# Substitutions in a nanobody directed at leucine-responsive regulatory protein

The target was leucine-responsive regulatory protein from Alphaproteobacteria, a member of a family of transcriptional regulators. The binding site combined a helix face, a neighbouring strand and the loop between them.

Target sequence: MLDEFDIRILRAIQRSGDLTQAQLAEKVHLSASQCARRLERLRRDGYIGRTVTLLDREKLGLAVLAHLLISLREHQREQNEAFRKFVMDAPEVLECHMQSGDIDLLLKVAVRDLDALADFIDRLIGVTGGLAALRSSIVLRSIKTSNELAVD

Starting nanobody: EVQLQASGGGLVQAGGSLRLSCAASGSGFSVLSWAWYRQSPGKERELVAKSKGEKTTYADSVKGRFTISNDAAKNTVDLQMNSLKPEDTAVYYCNALLFRVNAFTLEFELVWGQGTQVTVSS

Predicted complex (target, then binder):
Amino acid sequence: MLDEFDIRILRAIQRSGDLTQAQLAEKVHLSASQCARRLERLRRDGYIGRTVTLLDREKLGLAVLAHLLISLREHQREQNEAFRKFVMDAPEVLECHMQSGDIDLLLKVAVRDLDALADFIDRLIGVTGGLAALRSSIVLRSIKTSNELAVD
Amino acid sequence: EVQLQASGGGLVQAGGSLRLSCAASGSGFSVLSWAWYRQSPGKERELVAKSKGEKTTYADSVKGRFTISNDAAKNTVDLQMNSLKPEDTAVYYCNALLFRVNAFTLEFELVWGQGTQVTVSS
């Protein structure tokens, strides 16, 4: 059960993952010992997941960000282990979602350029023995990207 | 809207030859790659040949016997199948990976042609 101070902690660590415990405690108006105990409990209870560092995609030369909209053939909906393994192993794939509606899967991929995107698509088609349909949409401009969840 | 029209299948004796053709109709796109797949009853669809730019790729079972070629001006791909064996009997499908540019979008799209039956008798 989250109280007001737990919520303050969760909000703060989402915004600045590099805060020391002392800095966090000051920011949320707790003693260092209270903050440490709450952090331990929040981690144990599964509210706080793994910590990662976000990198700048464009400075790393990954200039193309794209979404792939994929429809599977009928038998692939039952048996798609090759697809799942390819996606799990592919560093180009940032996200893969099975979704409702006319499209079965949505992938988010980051690559160096359009040739690399075409090459990735060719490999994906090859691993699956062909898809029912695939379309890509290239991101022209990212207006908002956030990992921050609303916590109340 | 892009459609692929496949043709050229039929019945042939072992050792014979067939030429399959696939044409893309429509406008506002270019074809980045062509592929031929085949599927026998009760088996999974498998890649036969792929053409992308100057590169071609063939399944081991057809190397030396089949040749894929394309004509960018006509938006067609052909599969020349020589020294046919009964094991080559299947429904053959072409596909194409298209590239479109319109307004503010850049798109890759996969499209398939209808199947054409190839039957190789002993």
């Amino acid at each position: 059960m989250l109280d007001e101070f737990d919520i303050r902690i969760l909000r703060a660590i989402q915004r600045s993952g590099d805060l020391t415990q002392a800095q966090l405690a000051e920011k949320v108006h707790l003693s260092a010992s209270q903050c440490a105990r709450r952090l331990e409990r929040l981690r144990r209870d599964g509210y706080i997941g793994r910590t990662v560092t976000l990198l700048d995609r464009e400075k790393l030369g990954l200039a193309v960000l794209a979404h792939l909209l994929i429809s599977l053939r009928e038998h692939q909906r039952e048996q798609n282990e090759a697809f799942r393994k390819f996606v799990m192993d592919a560093p180009e794939v940032l996200e893969c979602h099975m979704q409702s509606g006319d499209i079965d899967l949505l992938l988010k991929v980051a690559v160096r350029d359009l040739d690399a995107l075409a090459d990735f698509i060719d490999r994906l088609i090859g691993v699956t023995g062909g898809l029912a349909a695939l379309r890509s949409s290239i991101v022209l401009r990212s207006i908002k990207t956030s990992n921050e969840l609303a916590v109340d | 809207e892009v459609q692929l029209q496949a043709s050229g299948g039929g019945l042939v004796q072992a050792g014979g030859s067939l030429r399959l053709s696939c044409a893309a109709s429509g406008s506002g796109f270019s074809v980045l790659s062509w592929a031929w797949y085949r599927q026998s009853p009760g088996k999974e669809r498998e890649l036969v040949a792929k053409s992308k730019g100057e590169k071609t790729t063939y399944a081991d079972s057809v190397k030396g016997r089949f040749t894929i070629s394309n004509d960018a001006a006509k938006n067609t791909v052909d599969l020349q199948m020589n020294s046919l064996k009964p094991e080559d009997t299947a429904v053959y499908y072409c596909n194409a990976l298209l590239f479109r540019v319109n307004a503010f979008t850049l798109e890759f799209e996969l499209v398939w042609g209808q199947g054409t039956q190839v039957t190789v008798s002993s």

All structures were modelled, and each substitution's effect on binding was computed rather than measured. Numbering runs sequentially along each chain, not by an antibody scheme.

Initially, the binder's CDR3 paired with the target strand, F108 and L110 forming backbone hydrogen bonds with target S136 and L134, respectively. Each mutant was built from, and compared with, the best design so far, termed the baseline.

## L106->Q and F108->W

Together, the CDR3 substitutions L106->Q and F108->W were predicted to be severely damaging. L106 had rested against target I138, and F108 against target L114, L117, A118, I121 and S136. The mutant could not be placed reliably, so new contacts offered no explanation, although added polarity or bulk may have suited this largely nonpolar surface poorly.

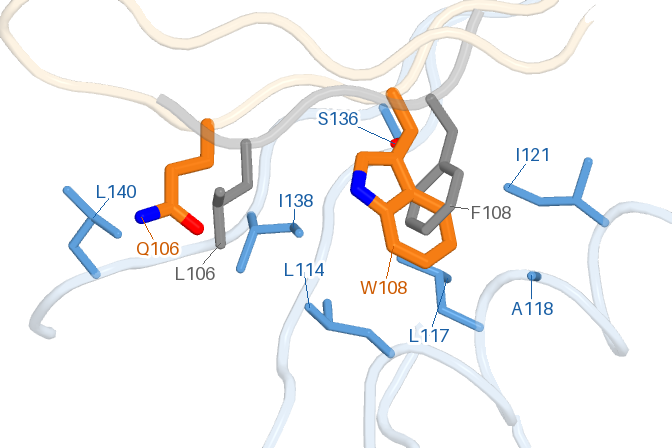
L106->Q and F108->W near target L114, I121 and I138, with old side chains gray, new ones orange and target residues blue. The close-ups each come from a single predicted structure, whose polar contacts are dashed; the text goes by what most predictions agree on, which may be fewer bonds.

## F108->Y and L110->I

Predicted affinity fell with F108->Y and L110->I in CDR3. The tyrosine hydrogen-bonded to the backbone of target L114 instead of packing against that residue. Isoleucine kept leucine's contacts with target I125, L131 and L134 and added A133. Burying a hydroxyl may have been costly, but the two effects could not be separated.

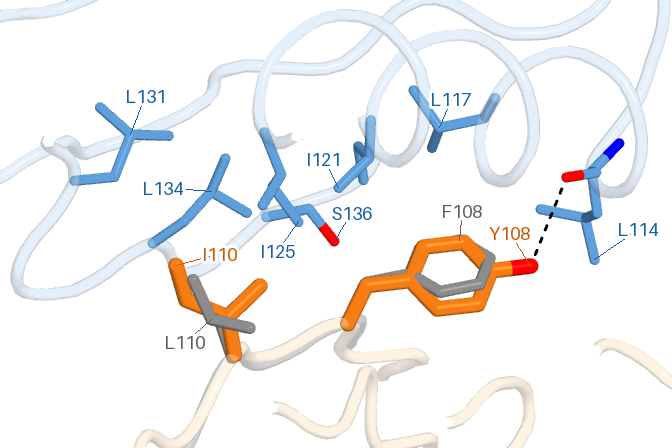
F108->Y and L110->I beside target L114, I121, I125 and L134.

## E107->D and L110->M

The CDR3 pair E107->D and L110->M was predicted to be advantageous. The shorter aspartate touched target R135 and S136 but lacked glutamate's salt bridge to R135. Methionine packed against target A133 in place of L134, retaining I125, L131 and the backbone bond, while binder L106 lost target I138. Flexible methionine may have fitted better, though neither substitution was tested alone. Both entered the baseline.

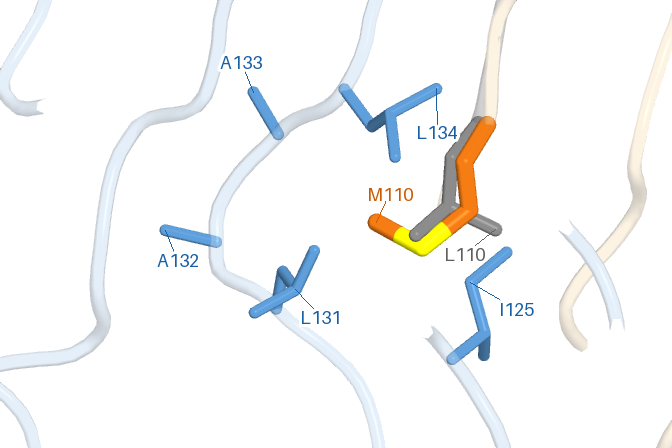
L110->M among target I125, L131, A133 and L134.

## K52->R and L97->W

Combining K52->R in CDR2 with L97->W in CDR3 made predicted affinity fall sharply. K52 had formed salt bridges with target D119 and D122, and L97 had contacted target I121. No dependable arrangement emerged for the mutant. Because arginine preserved the charge, crowding by tryptophan was a plausible but unproven cause.

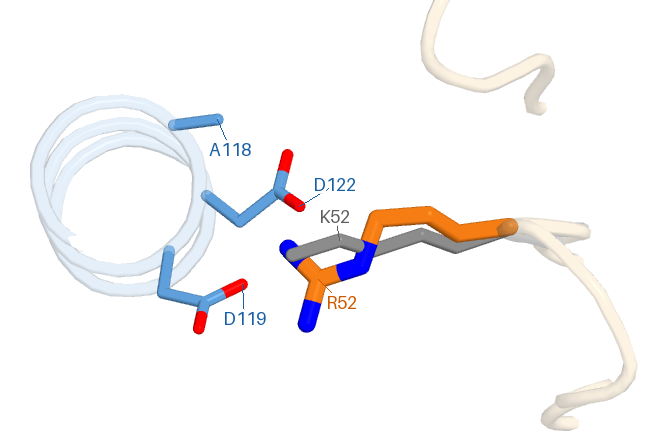
K52->R overlaid on the earlier design's pose, near target A118, D119 and D122.

## F108->W

On its own, F108->W was predicted to be severely damaging. Phenylalanine had lain between the target helix and strand, whereas the mutant had no convincing binding mode. The larger indole probably exceeded the available space, which could also account for the first mutant's result.

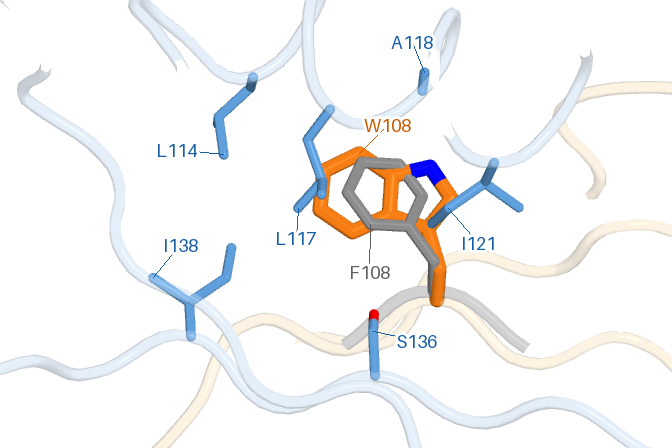
F108->W amid target L114, L117, I121 and S136.

## L32->G

In CDR1, L32->G lowered predicted affinity. Leucine had only grazed target A118, and glycine made no lasting contact. Elsewhere, binder K50 lost its salt bridge to target D122, while binder F99 and D107 lost target L114 and R135, respectively. These scattered losses suggested that leucine supported the surrounding loops.

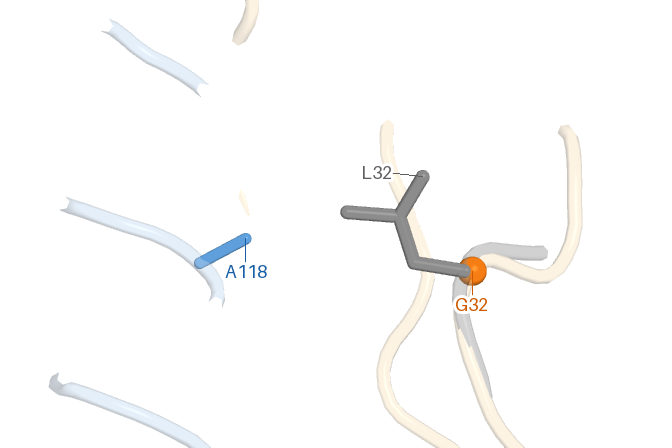
L32->G opposite target A118.

## D107->Q and F108->V

The mutant carrying D107->Q and F108->V was predicted to be tolerated, and the baseline stayed unchanged. Glutamine retained target R135 but not S136. Valine kept the backbone bonds to target S136, although its packing shrank to L117 and I121. Binder L32 now lay against target L114 and A118, perhaps compensating, while binder K50 and K52 lost their salt bridges to target D122.

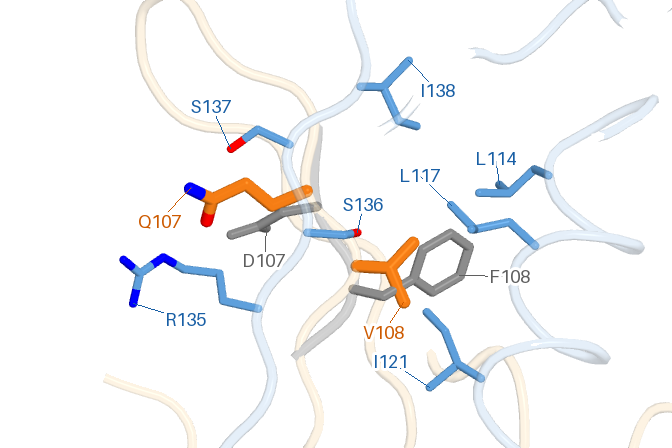
D107->Q and F108->V with target L117, I121, R135 and S136.

## D107->L

Predicted affinity fell with the single substitution D107->L. Leucine contacted target I138 instead of R135 and S136. Glutamate, aspartate and glutamine had all engaged R135, suggesting that a polar side chain better suited this position beside the target arginine.

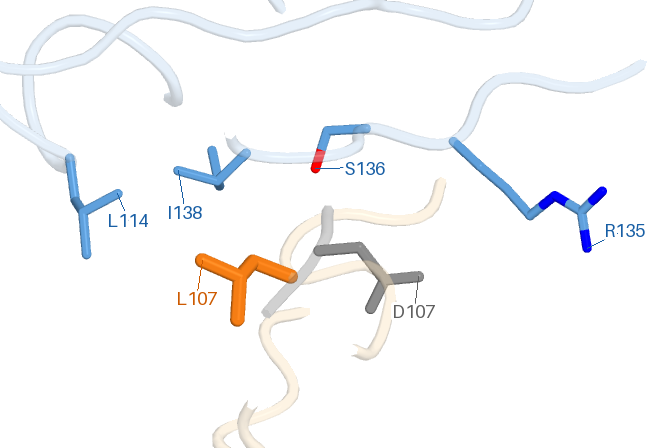
D107->L near target R135, S136 and I138.

## K50->H and E109->L

With K50->H in CDR2 and E109->L in CDR3, predicted affinity rose. Histidine replaced lysine's salt bridge to target D122 with a hydrogen bond. Leucine lay against target R135, which glutamate had only brushed, and binder framework residue Y37 gained contacts with target I125 and G126. Arginine's aliphatic stem can support nonpolar packing, but either substitution might have produced the gain. Both were carried forward.

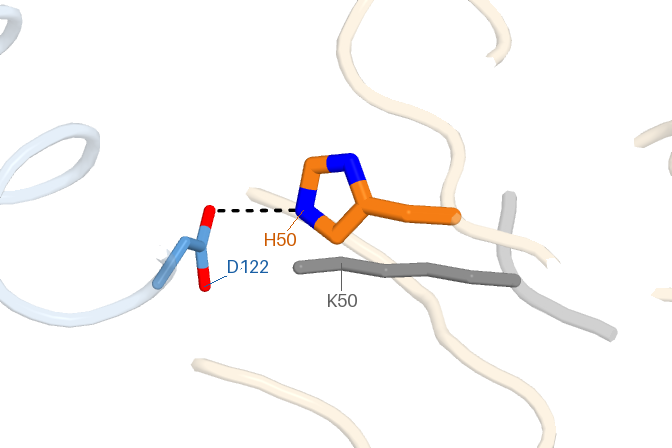
K50->H beside target D122.

## F108->L and M110->L

Introducing F108->L with M110->L was predicted to be damaging. Both positions kept their backbone bonds, but L108 lost target A118 and I138, and L110 lost target L131 and A133. The reduced packing apparently outweighed new contacts from binder L106 to target I138 and L140.

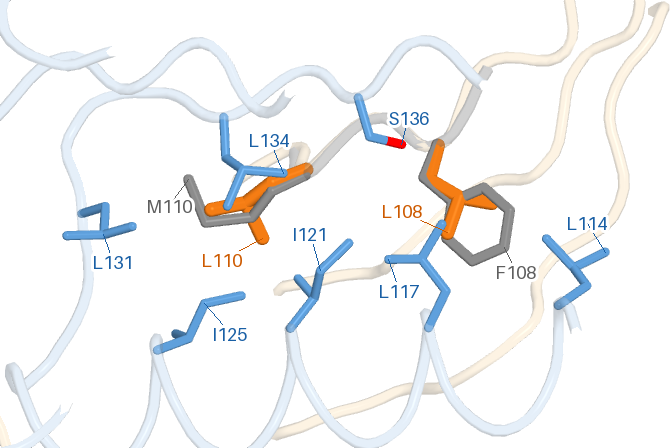
F108->L and M110->L facing target L117, I121, I125 and L134.

## H50->V

The CDR2 substitution H50->V brought a fall in predicted affinity. Histidine had hydrogen-bonded to target D122, whereas valine made no persistent target contact. Binder K52 regained a salt bridge to D122 but lost one to target D115, and binder Y37 lost target G126. Position 50 therefore seemed to need a polar group able to reach the aspartate.

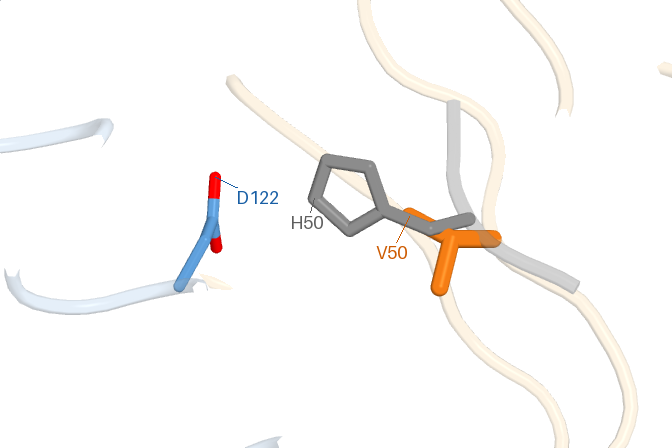
H50->V opposite target D122.

## L97->N and M110->F

A steep fall in predicted affinity followed L97->N and M110->F in CDR3. L97 had contacted target A118 and I121, and M110 had covered target I125, L131, A133 and L134. The mutant's placement was too uncertain to assign contacts. An amide on a nonpolar surface, a rigid ring replacing a flexible chain, or both could have been responsible.

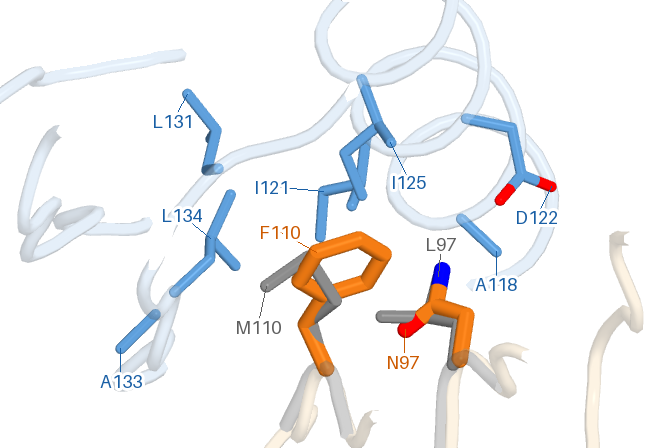
L97->N and M110->F near target A118, I121, I125 and L131.

## R100->D and F108->Y

Paired in CDR3, R100->D and F108->Y were predicted to be damaging. Arginine had scarcely reached target R135, and aspartate found no stable partner. Tyrosine again bonded to the backbone of target L114, while binder F99 and L109 lost target L114 and R135, respectively. This second decline cast suspicion on tyrosine at 108, although it was never isolated.

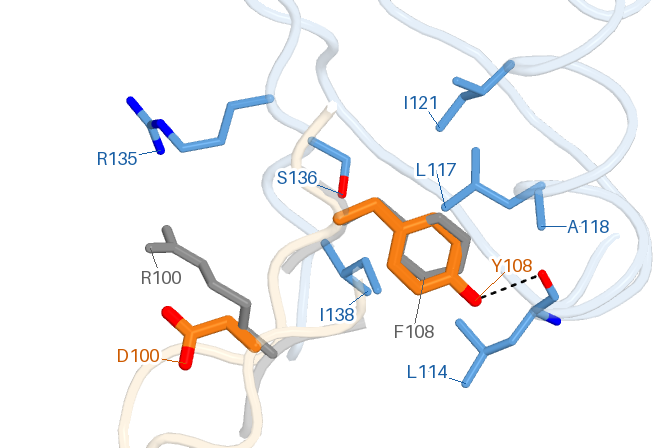
R100->D and F108->Y with target L114, I121, R135 and S136.

## F108->L and M110->R

Predicted affinity fell heavily when F108->L accompanied M110->R. The original residues had covered much of the target's nonpolar surface, and no reliable complex was obtained for the mutant. Since F108->L had fared less badly alongside M110->L, placing a charge near target I125 and L131 probably caused the additional loss.

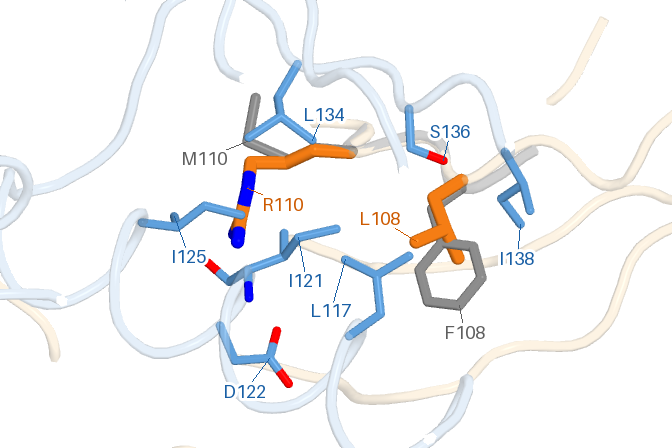
F108->L and M110->R overlaid on the earlier design's pose, near target I121, I125 and L134.

## K52->Y

In CDR2, K52->Y was predicted to be advantageous. Lysine had formed salt bridges with target D115 and D119. Tyrosine instead hydrogen-bonded to the side chain and backbone of D119 and packed against D119 and D122. This mixture of packing and polar contact apparently outweighed the lost charge pairs and binder Y37's withdrawal from target I125 and G126. The substitution was retained.

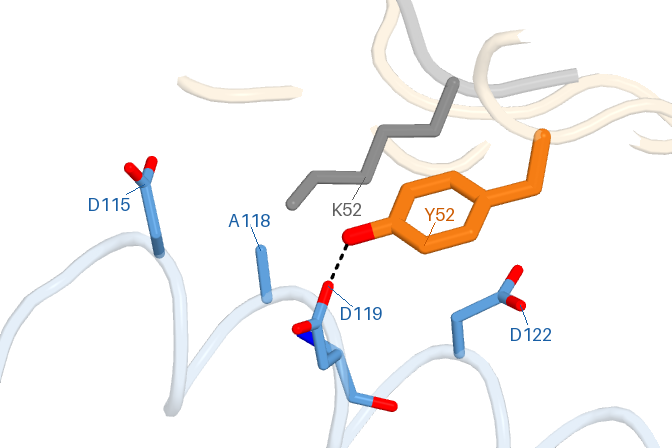
K52->Y alongside target D115, A118, D119 and D122.

## The final design and the target's preferences

The best design combined K50->H, K52->Y, E107->D, E109->L and L110->M. Its predicted affinity was far above that of the starting nanobody, and its interface was modelled with confidence.

Final sequence: EVQLQASGGGLVQAGGSLRLSCAASGSGFSVLSWAWYRQSPGKERELVAHSYGEKTTYADSVKGRFTISNDAAKNTVDLQMNSLKPEDTAVYYCNALLFRVNAFTLDFLMVWGQGTQVTVSS

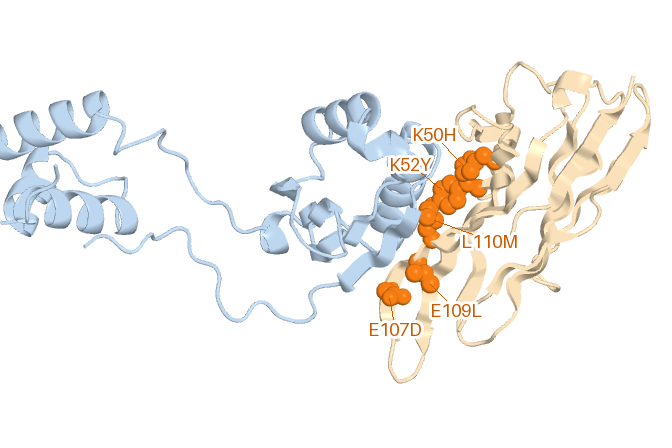
The final complex, with the target pale blue, the binder pale orange and side chains differing from the start as orange spheres.

The predictions favored a CDR3 that paired its backbone with target L134 and S136 while covering the adjacent nonpolar surface with L97, F108 and M110. Phenylalanine suited binder position 108, although valine was tolerated alongside D107->Q. Beside target R135, the preferred design carried a polar residue at 107 and leucine at 109. Against target D119 and D122, the predictions favored hydrogen-bonding rings in CDR2, namely H50 and Y52.

The clearest choices to avoid, each computed in isolation, were tryptophan at binder position 108, glycine at 32, leucine at 107 and valine at 50. Paired substitutions argued less directly against tyrosine or leucine at 108, arginine or phenylalanine at 110, and tryptophan or asparagine at 97.